A tryptophan on a strand of the target, with an arginine close by, is the landmark of this binding site. The target is the 8-oxo-dGTP pyrophosphatase MutT, a NUDIX-family protein from Hyphomicrobiales, and the design is a 69-residue helical minibinder. All structures and effects described here are computed predictions, plausible but untested by experiment.

Target sequence: MMDQRALEPYSAADFRARALQRAAPGPSDDVNGDHRLNPNSRKDIVREGLRPAAVLVPVIDRPEGATMLLTKRTEKLKSHPGQIAFPGGRVDPGDVSVEAAAMREADEEIGLKGEFIEIVGQLSDYYSGSGFRITPVLSVVRPGFTLTINPDEVDDTFEVPLRFLMDAANHHTDSRIWNNIERYFYTMPYDGRHIWGVTAGIIRAVHDRLYA

Starting binder: MNYKEYLTEENYKQLKEQMKELAKEHPEYDRKYIVLFEMLFMYMLGVITDEDEDLDYDFFEKAYDEVMQ

The landmark residues are Trp178 and Arg176. Residues numbered above 69 always belong to the target, and the rest are the binder's unless marked otherwise.

## Step 1: Q14E

The binder's Gln14, on helix 2, hydrogen-bonds to the target's Asn180. In which direction does Q14E shift affinity?

Upward; predicted affinity rises. Glu14 gives up that bond and rests against Trp178, while Tyr6 gains hydrogen bonds to Trp178 and Asn179. The benefit may come from this rearrangement around the tryptophan. The variant becomes the current lead.

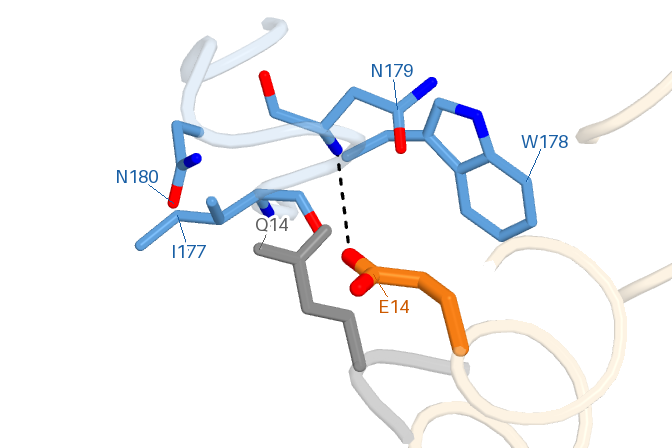
Q14E beside target Trp178, Asn179 and Asn180, with the old side chain gray, the new one orange and target residues blue. Only one of the repeated predictions is pictured each time, with dashes for its possible hydrogen bonds; a bond that most other predictions lack is treated as absent in the text.

## Step 2: M44L

Met44, on helix 3, lies against the target's Phe185. Would the M44L variant bind better or worse than the current lead?

Neither; it is predicted to bind about the same. Leucine keeps the Phe185 contact, suggesting that either hydrophobic side chain serves, although Tyr43 loses its backbone hydrogen bond with Ser130. Met44 stays.

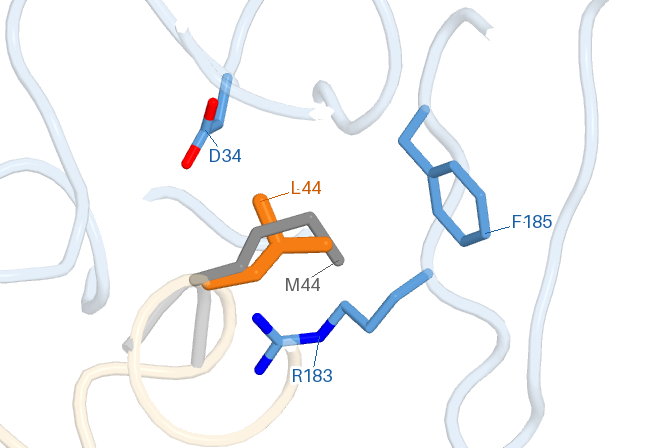
M44L with target Arg183 and Phe185.

## Step 3: D52Y

Asp52, in a binder loop, only grazes the target's Lys78. What does D52Y do to binding?

It is predicted to impair binding severely. No reliable bound arrangement emerges, and so faint an original contact does not explain the damage. The lead keeps Asp52.

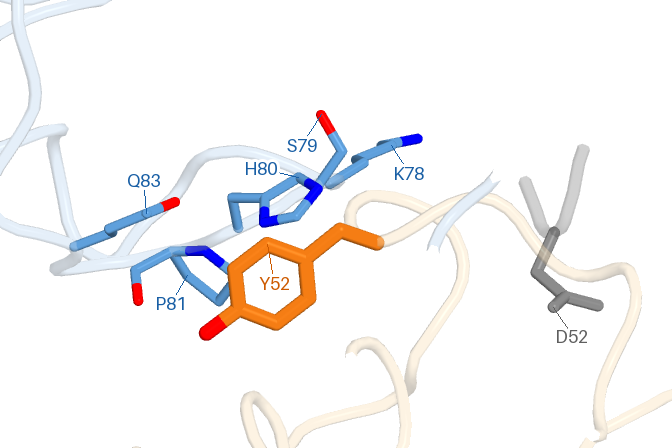
D52Y laid onto the earlier design's pose, near target Lys78, Ser79 and His80.

## Step 4: L40N

Leu40, on helix 3, sits against the target's Gln83 and Trp196. How does the L40N variant bind compared with the current lead?

It is modelled to bind more tightly. Asn40 keeps both neighbors, adds His80 and hydrogen-bonds to the backbone of Pro81. Its amide probably satisfies a backbone carbonyl that leucine cannot, while occupying similar space. L40N is carried forward.

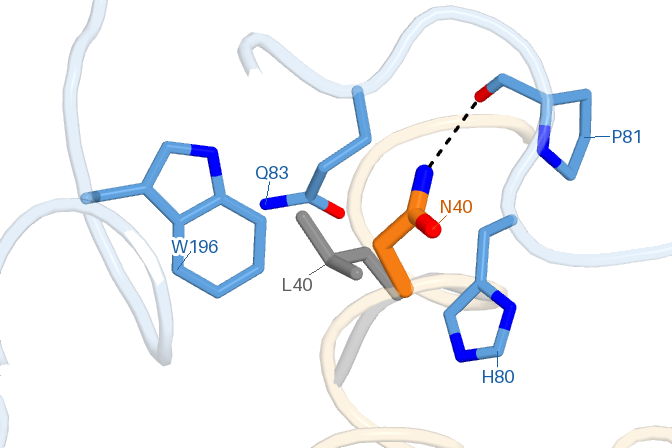
L40N among target His80, Pro81, Gln83 and Trp196.

## Step 5: F37I

Phe37, on helix 3, presses on the target's Arg176 and Trp196. Which way does F37I move affinity?

Downward; affinity is expected to drop. Ile37 hardly reaches either residue, and Gln18, Leu22 and Glu25 lose interactions with Arg176. The broad aromatic ring may hold the arginine where helix 2 can engage it. Phe37 remains.

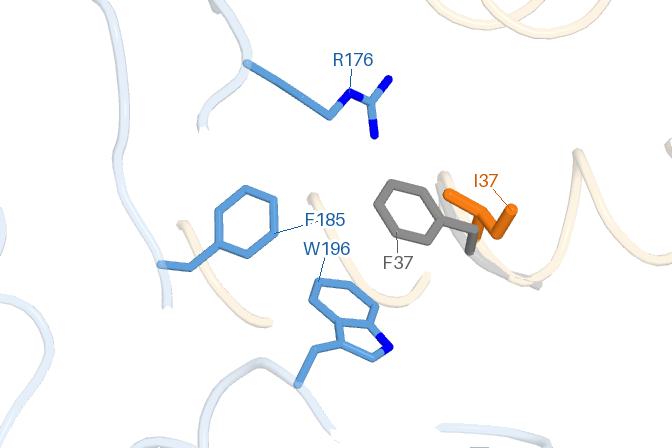
F37I with target Arg176, Phe185 and Trp196.

## Step 6: E14F

Glu14 now touches the target's Trp178 and Asn179 and hydrogen-bonds to the Asn179 backbone. Would E14F bind better or worse than the current lead?

Worse, by prediction. Phe14 contacts Ile177 and Trp178 but cannot make that bond, and Asn11 loses its hydrogen bonds to Trp178 and Asn179. Hydrophobic contact apparently fails to repay the polar losses. Glu14 is retained.

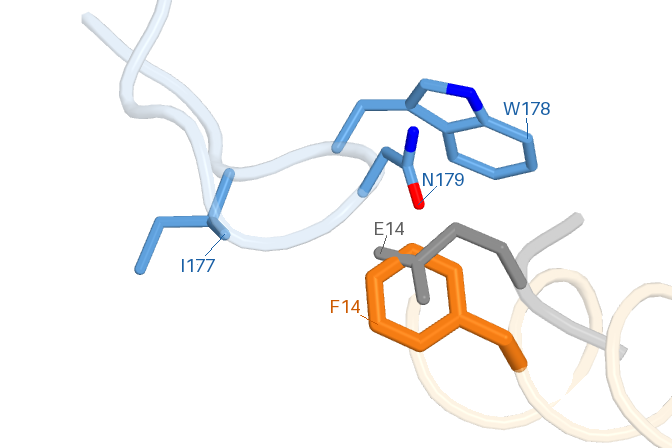
E14F beside target Ile177, Trp178 and Asn179.

## Step 7: E21I

Glu21, on helix 2, just brushes the target's Arg176. What effect does E21I have on binding?

It leaves predicted binding about unchanged. Ile21 finds no lasting partner, and the Leu22 contact and Glu25 salt bridge with Arg176 disappear. These interactions seem to matter little here. The lead stays as it is.

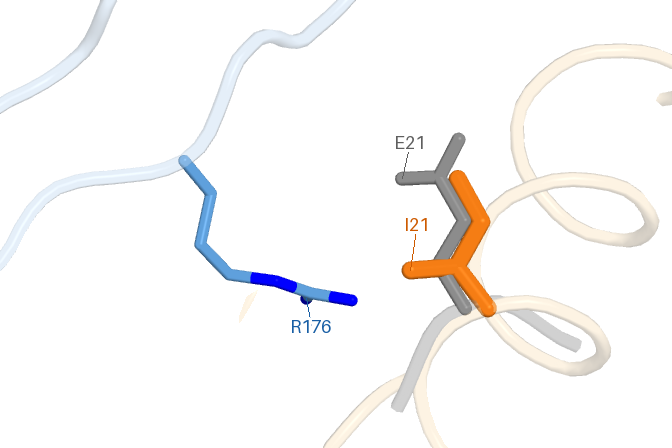
E21I with target Arg176.

## Step 8: L36M

Leu36, on helix 3, leans on the target's Glu75 and Pro81. How does the L36M variant compare with the current lead?

It is computed to bind much as the lead does. Methionine touches the same residues, suggesting that a flexible hydrophobic chain can stand in for leucine, while contacts elsewhere come and go. Leu36 is kept.

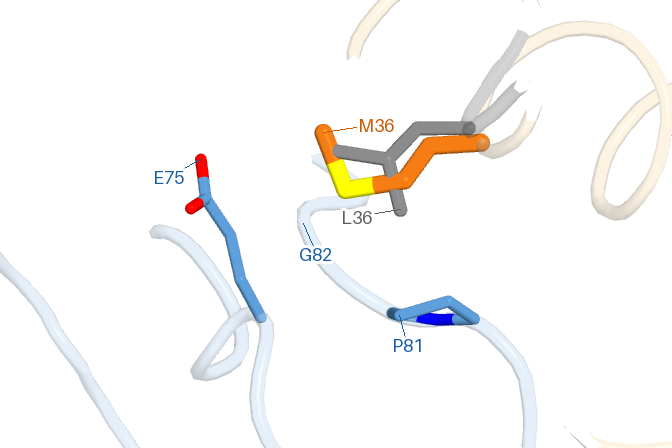
L36M near target Glu75, Pro81 and Gly82.

## Step 9: E14F and E21W

Glu14 contacts the target's Trp178 and bonds to the Asn179 backbone, while Glu21 skims Arg176. In which direction do E14F and E21W together shift affinity?

Predicted affinity falls. Trp21 settles on Arg176 and Phe14 touches Trp178 and Asn179, but the backbone bond is gone. Since E14F alone is also unfavorable, it may account for the decline, which Trp21 does not rescue. Neither mutation is kept.

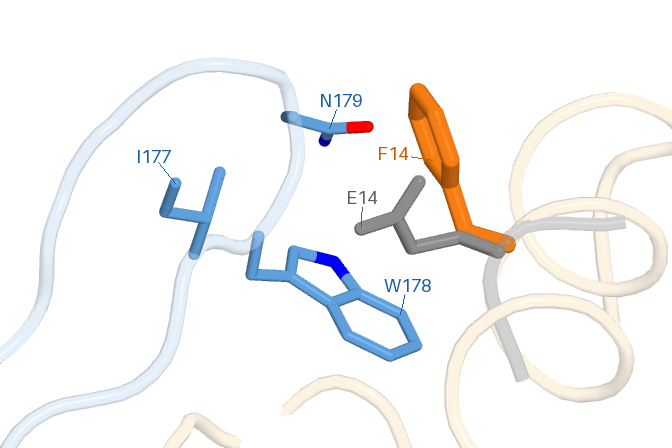
E14F with target Ile177, Trp178 and Asn179.

## Step 10: N40V

Asn40 nestles among the target's His80, Gln83 and Trp196 and bonds to the Pro81 backbone. Would N40V bind better or worse than the current lead?

It is predicted to bind far worse. Valine touches all of those residues but offers no side-chain hydrogen bond. With leucine also inferior to asparagine, this pocket appears to favor a polar partner. Valine's short, branched shape, less suited to helices, may add to the cost. Asn40 stays.

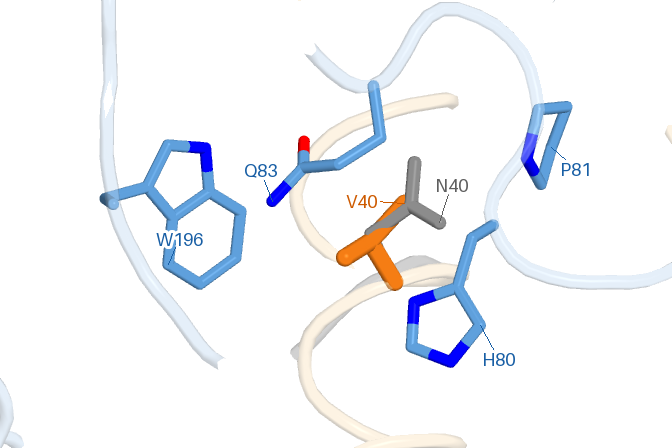
N40V among target His80, Pro81, Gln83 and Trp196.

## Step 11: E25L and Y43P

Glu25, on helix 2, forms a salt bridge with the target's Arg176. Tyr43, on helix 3, touches Ser79 and His80, hydrogen-bonds to the Lys78 backbone and pairs backbone to backbone with Ser130. What do E25L and Y43P do to binding?

They are expected to impair it. Leu25 has no stable target contact, and Pro43 retains only the Ser130 bond. The salt bridge also vanishes in step 7 at little cost, which casts suspicion on proline, though neither mutation is tested alone. Both are dropped.

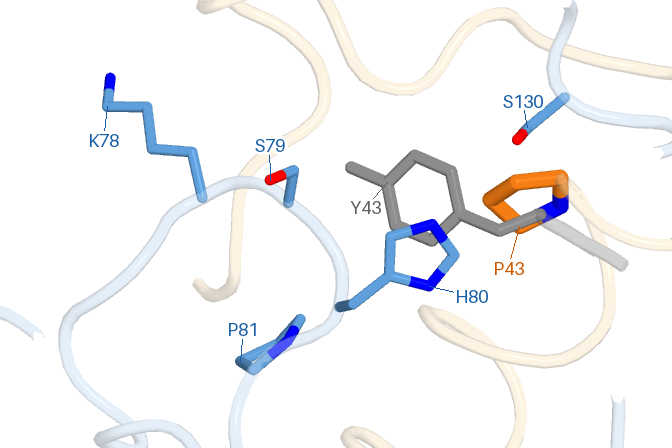
Y43P near target Lys78, Ser79, His80 and Ser130.

## Step 12: Y43L and D54G

Tyr43 engages the target's Lys78, Ser79, His80 and Ser130, while loop residue Asp54 has no steady partner. How does a variant with Y43L and D54G bind relative to the current lead?

It binds more tightly in the prediction. Leu43 preserves the His80 contact and Ser130 backbone bond, and Gly54 grazes Lys78. Asn40 gains a hydrogen bond to His80, and Asp50 gains one to Ser79. A smaller side chain or a more flexible loop may improve the fit, but their contributions cannot be separated. Both mutations join the lead.

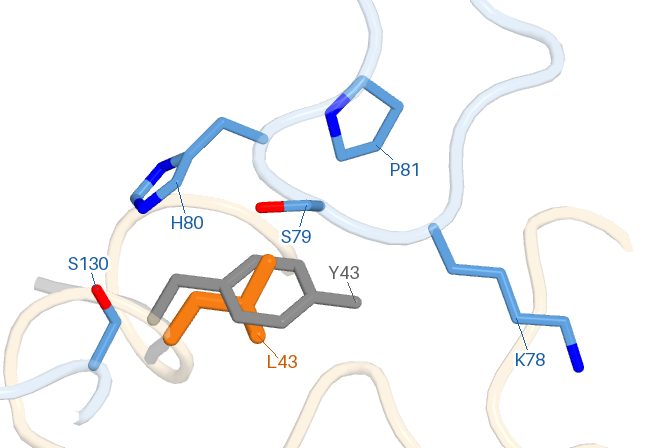
Y43L near target Lys78, Ser79, His80 and Ser130.

## Step 13: Y33R

Tyr33, on helix 3, hydrogen-bonds to the target's His194. Which way does Y33R shift affinity?

Neither way; predicted affinity is about unchanged. Arg33 scarcely meets His194, so the original bond probably contributes little. Tyr33 remains.

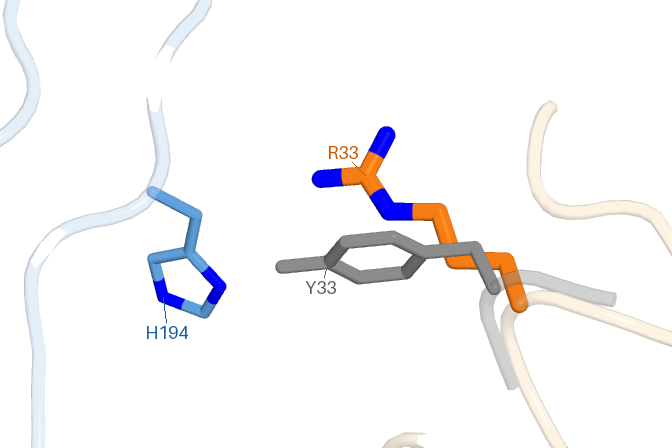
Y33R beside target His194.

## Step 14: Q18H, F37D, M42E and D52W

Gln18, on helix 2, hydrogen-bonds to the target's Arg176 and Ile177 and touches Trp178. On helix 3, Phe37 contacts Arg176, His194 and Trp196, and Met42 rests on Trp178. Asp52 brushes Lys78. Would combining Q18H, F37D, M42E and D52W give better or worse binding?

Predicted binding is far worse, and the binder cannot be placed with confidence. Putting charges at hydrophobic packing positions is a plausible cause, and an aromatic residue at 52 echoes step 3, but no single mutation can be blamed. None is kept.

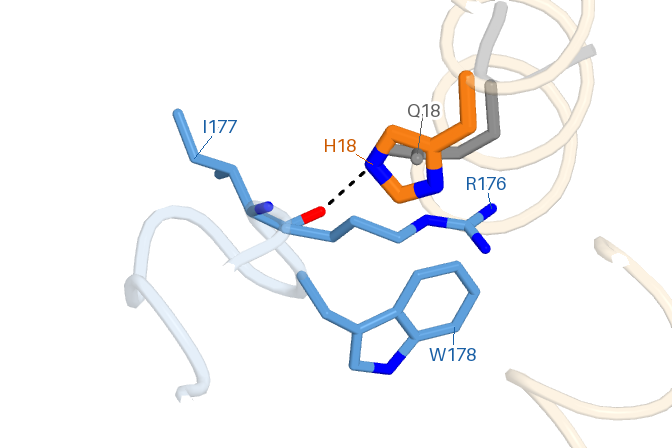
Q18H with target Arg176, Ile177 and Trp178.

## Step 15: E14R, E21Q, L36F and F37M

Glu14 engages the target's Trp178 and Asn179, and Glu21 skims Arg176. Leu36 touches Glu75 and Pro81, while Phe37 meets Arg176, His194 and Trp196. What do E14R, E21Q, L36F and F37M do to binding?

They greatly weaken modelled binding. Arg14 touches Ile177 and Trp178 without the Asn179 backbone bond, and Met37 keeps only His194. Gln21 has no lasting contact, and Phe36 keeps leucine's partners. The losses at 37 and 14 resemble those in steps 5 and 6 and may compound each other. The lead is unchanged.

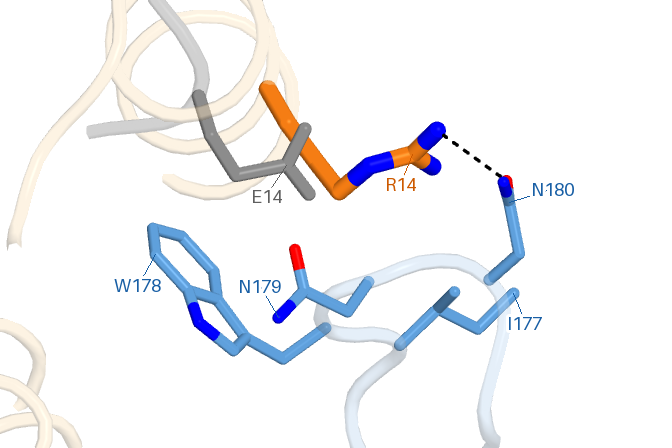
E14R beside target Ile177, Trp178 and Asn179.

## Step 16: N11E, Q18N, E38M and L45I

On helix 2, Asn11 hydrogen-bonds to the target's Trp178 and Asn179, and Gln18 to Arg176 and Ile177. On helix 3, Glu38 forms a salt bridge with Arg176, and Leu45 touches Trp178 and Arg183. How does a variant with N11E, Q18N, E38M and L45I compare with the current lead?

It is predicted to bind more tightly. Glu11 lies against Trp178, Asn18 still bonds to Arg176, Met38 grazes Trp178 and Ile45 keeps leucine's partners. Phe41 gains contact with Arg183, and Met44 forms a backbone bond with Gly129. Better seating of helix 3 may outweigh the lost polar contacts, although the credit belongs to the set. All four are carried forward.

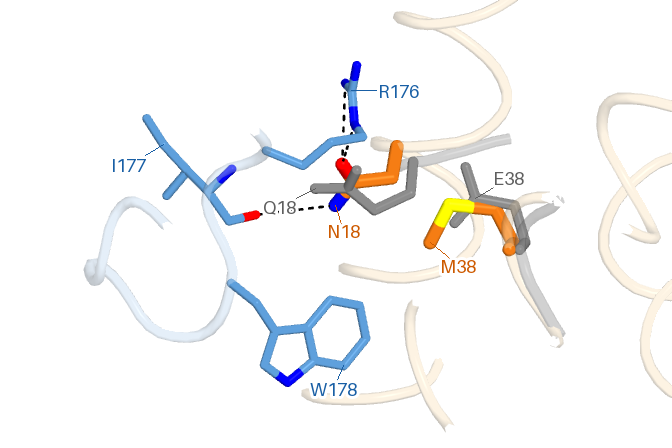
Q18N and E38M with target Arg176, Ile177 and Trp178.

## Step 17: L22V, L36M, L43Y and I45V

Leu22, on helix 2, touches the target's Arg176. Leu36 meets Glu75 and Pro81, Leu43 engages His80 and Ser130, and Ile45 spans Trp178 and Arg183. In which direction do L22V, L36M, L43Y and I45V shift affinity?

Downward, according to the prediction. Val22 and Met36 keep the same partners, and Tyr43 regains Lys78 and Ser79. However, Val45 loses Trp178, and the bonds from Met44 to Gly129 and Asp50 to Ser79 disappear. The set may undo some of the fit gained in steps 12 and 16, and it is not adopted.

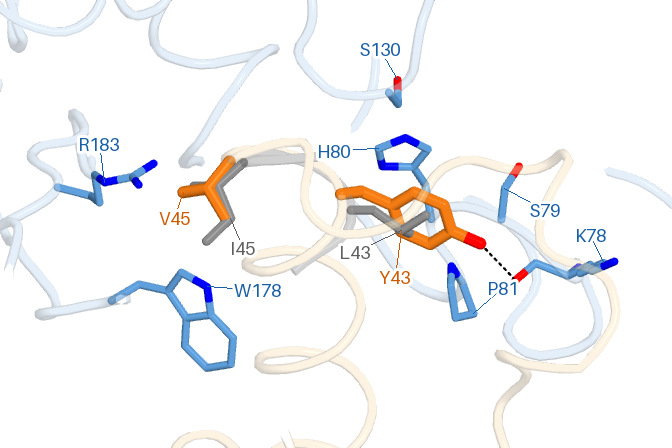
L43Y and I45V with target Lys78, His80, Ser130, Trp178 and Arg183.

## What this target wants

The best design is the lead from step 16, predicted to bind far better than the start. It carries N11E, Q14E, Q18N, E38M, L40N, Y43L, L45I and D54G.

Final binder: MNYKEYLTEEEYKELKENMKELAKEHPEYDRKYIVLFMMNFMLMIGVITDEDEGLDYDFFEKAYDEVMQ

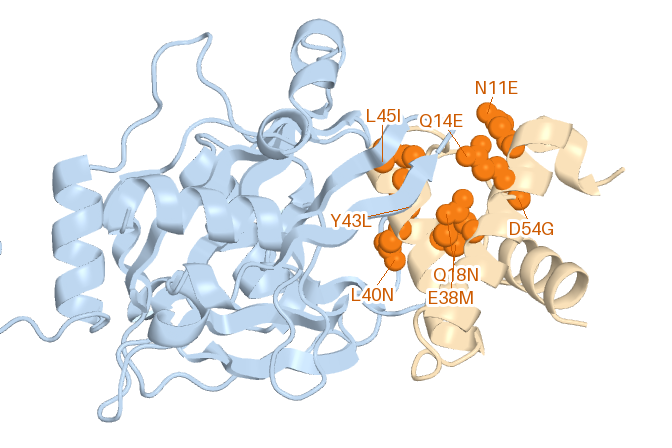
The final complex, with the target pale blue, the binder pale orange and side chains that differ from the start as orange spheres.

The predictions favor a largely hydrophobic helix 3 with a well-placed polar residue. The aromatic Phe37 covers the target's Arg176 and Trp196, while Phe41, Met42 and Ile45 gather around Trp178. Position 40 does best with asparagine, whose amide bonds to His80, Gln83 and the Pro81 backbone. Leu43 and Met44 add backbone bonds to Ser130 and Gly129.

On helix 2, the predictions favor glutamate at 14, against Trp178 and the Asn179 backbone, with Asn18, Glu21, Leu22 and Glu25 surrounding Arg176. Only Q14E and L40N show their benefit individually, since the other retained mutations arrive in groups. Positions 21, 33, 36 and 44 tolerate the single substitutions tried.

The predictions argue against leucine or valine at 40, phenylalanine at 14, removing the ring at 37 and, less certainly, proline at 43. They also disfavor a bulky aromatic in place of Asp52, even though that residue hardly meets the target.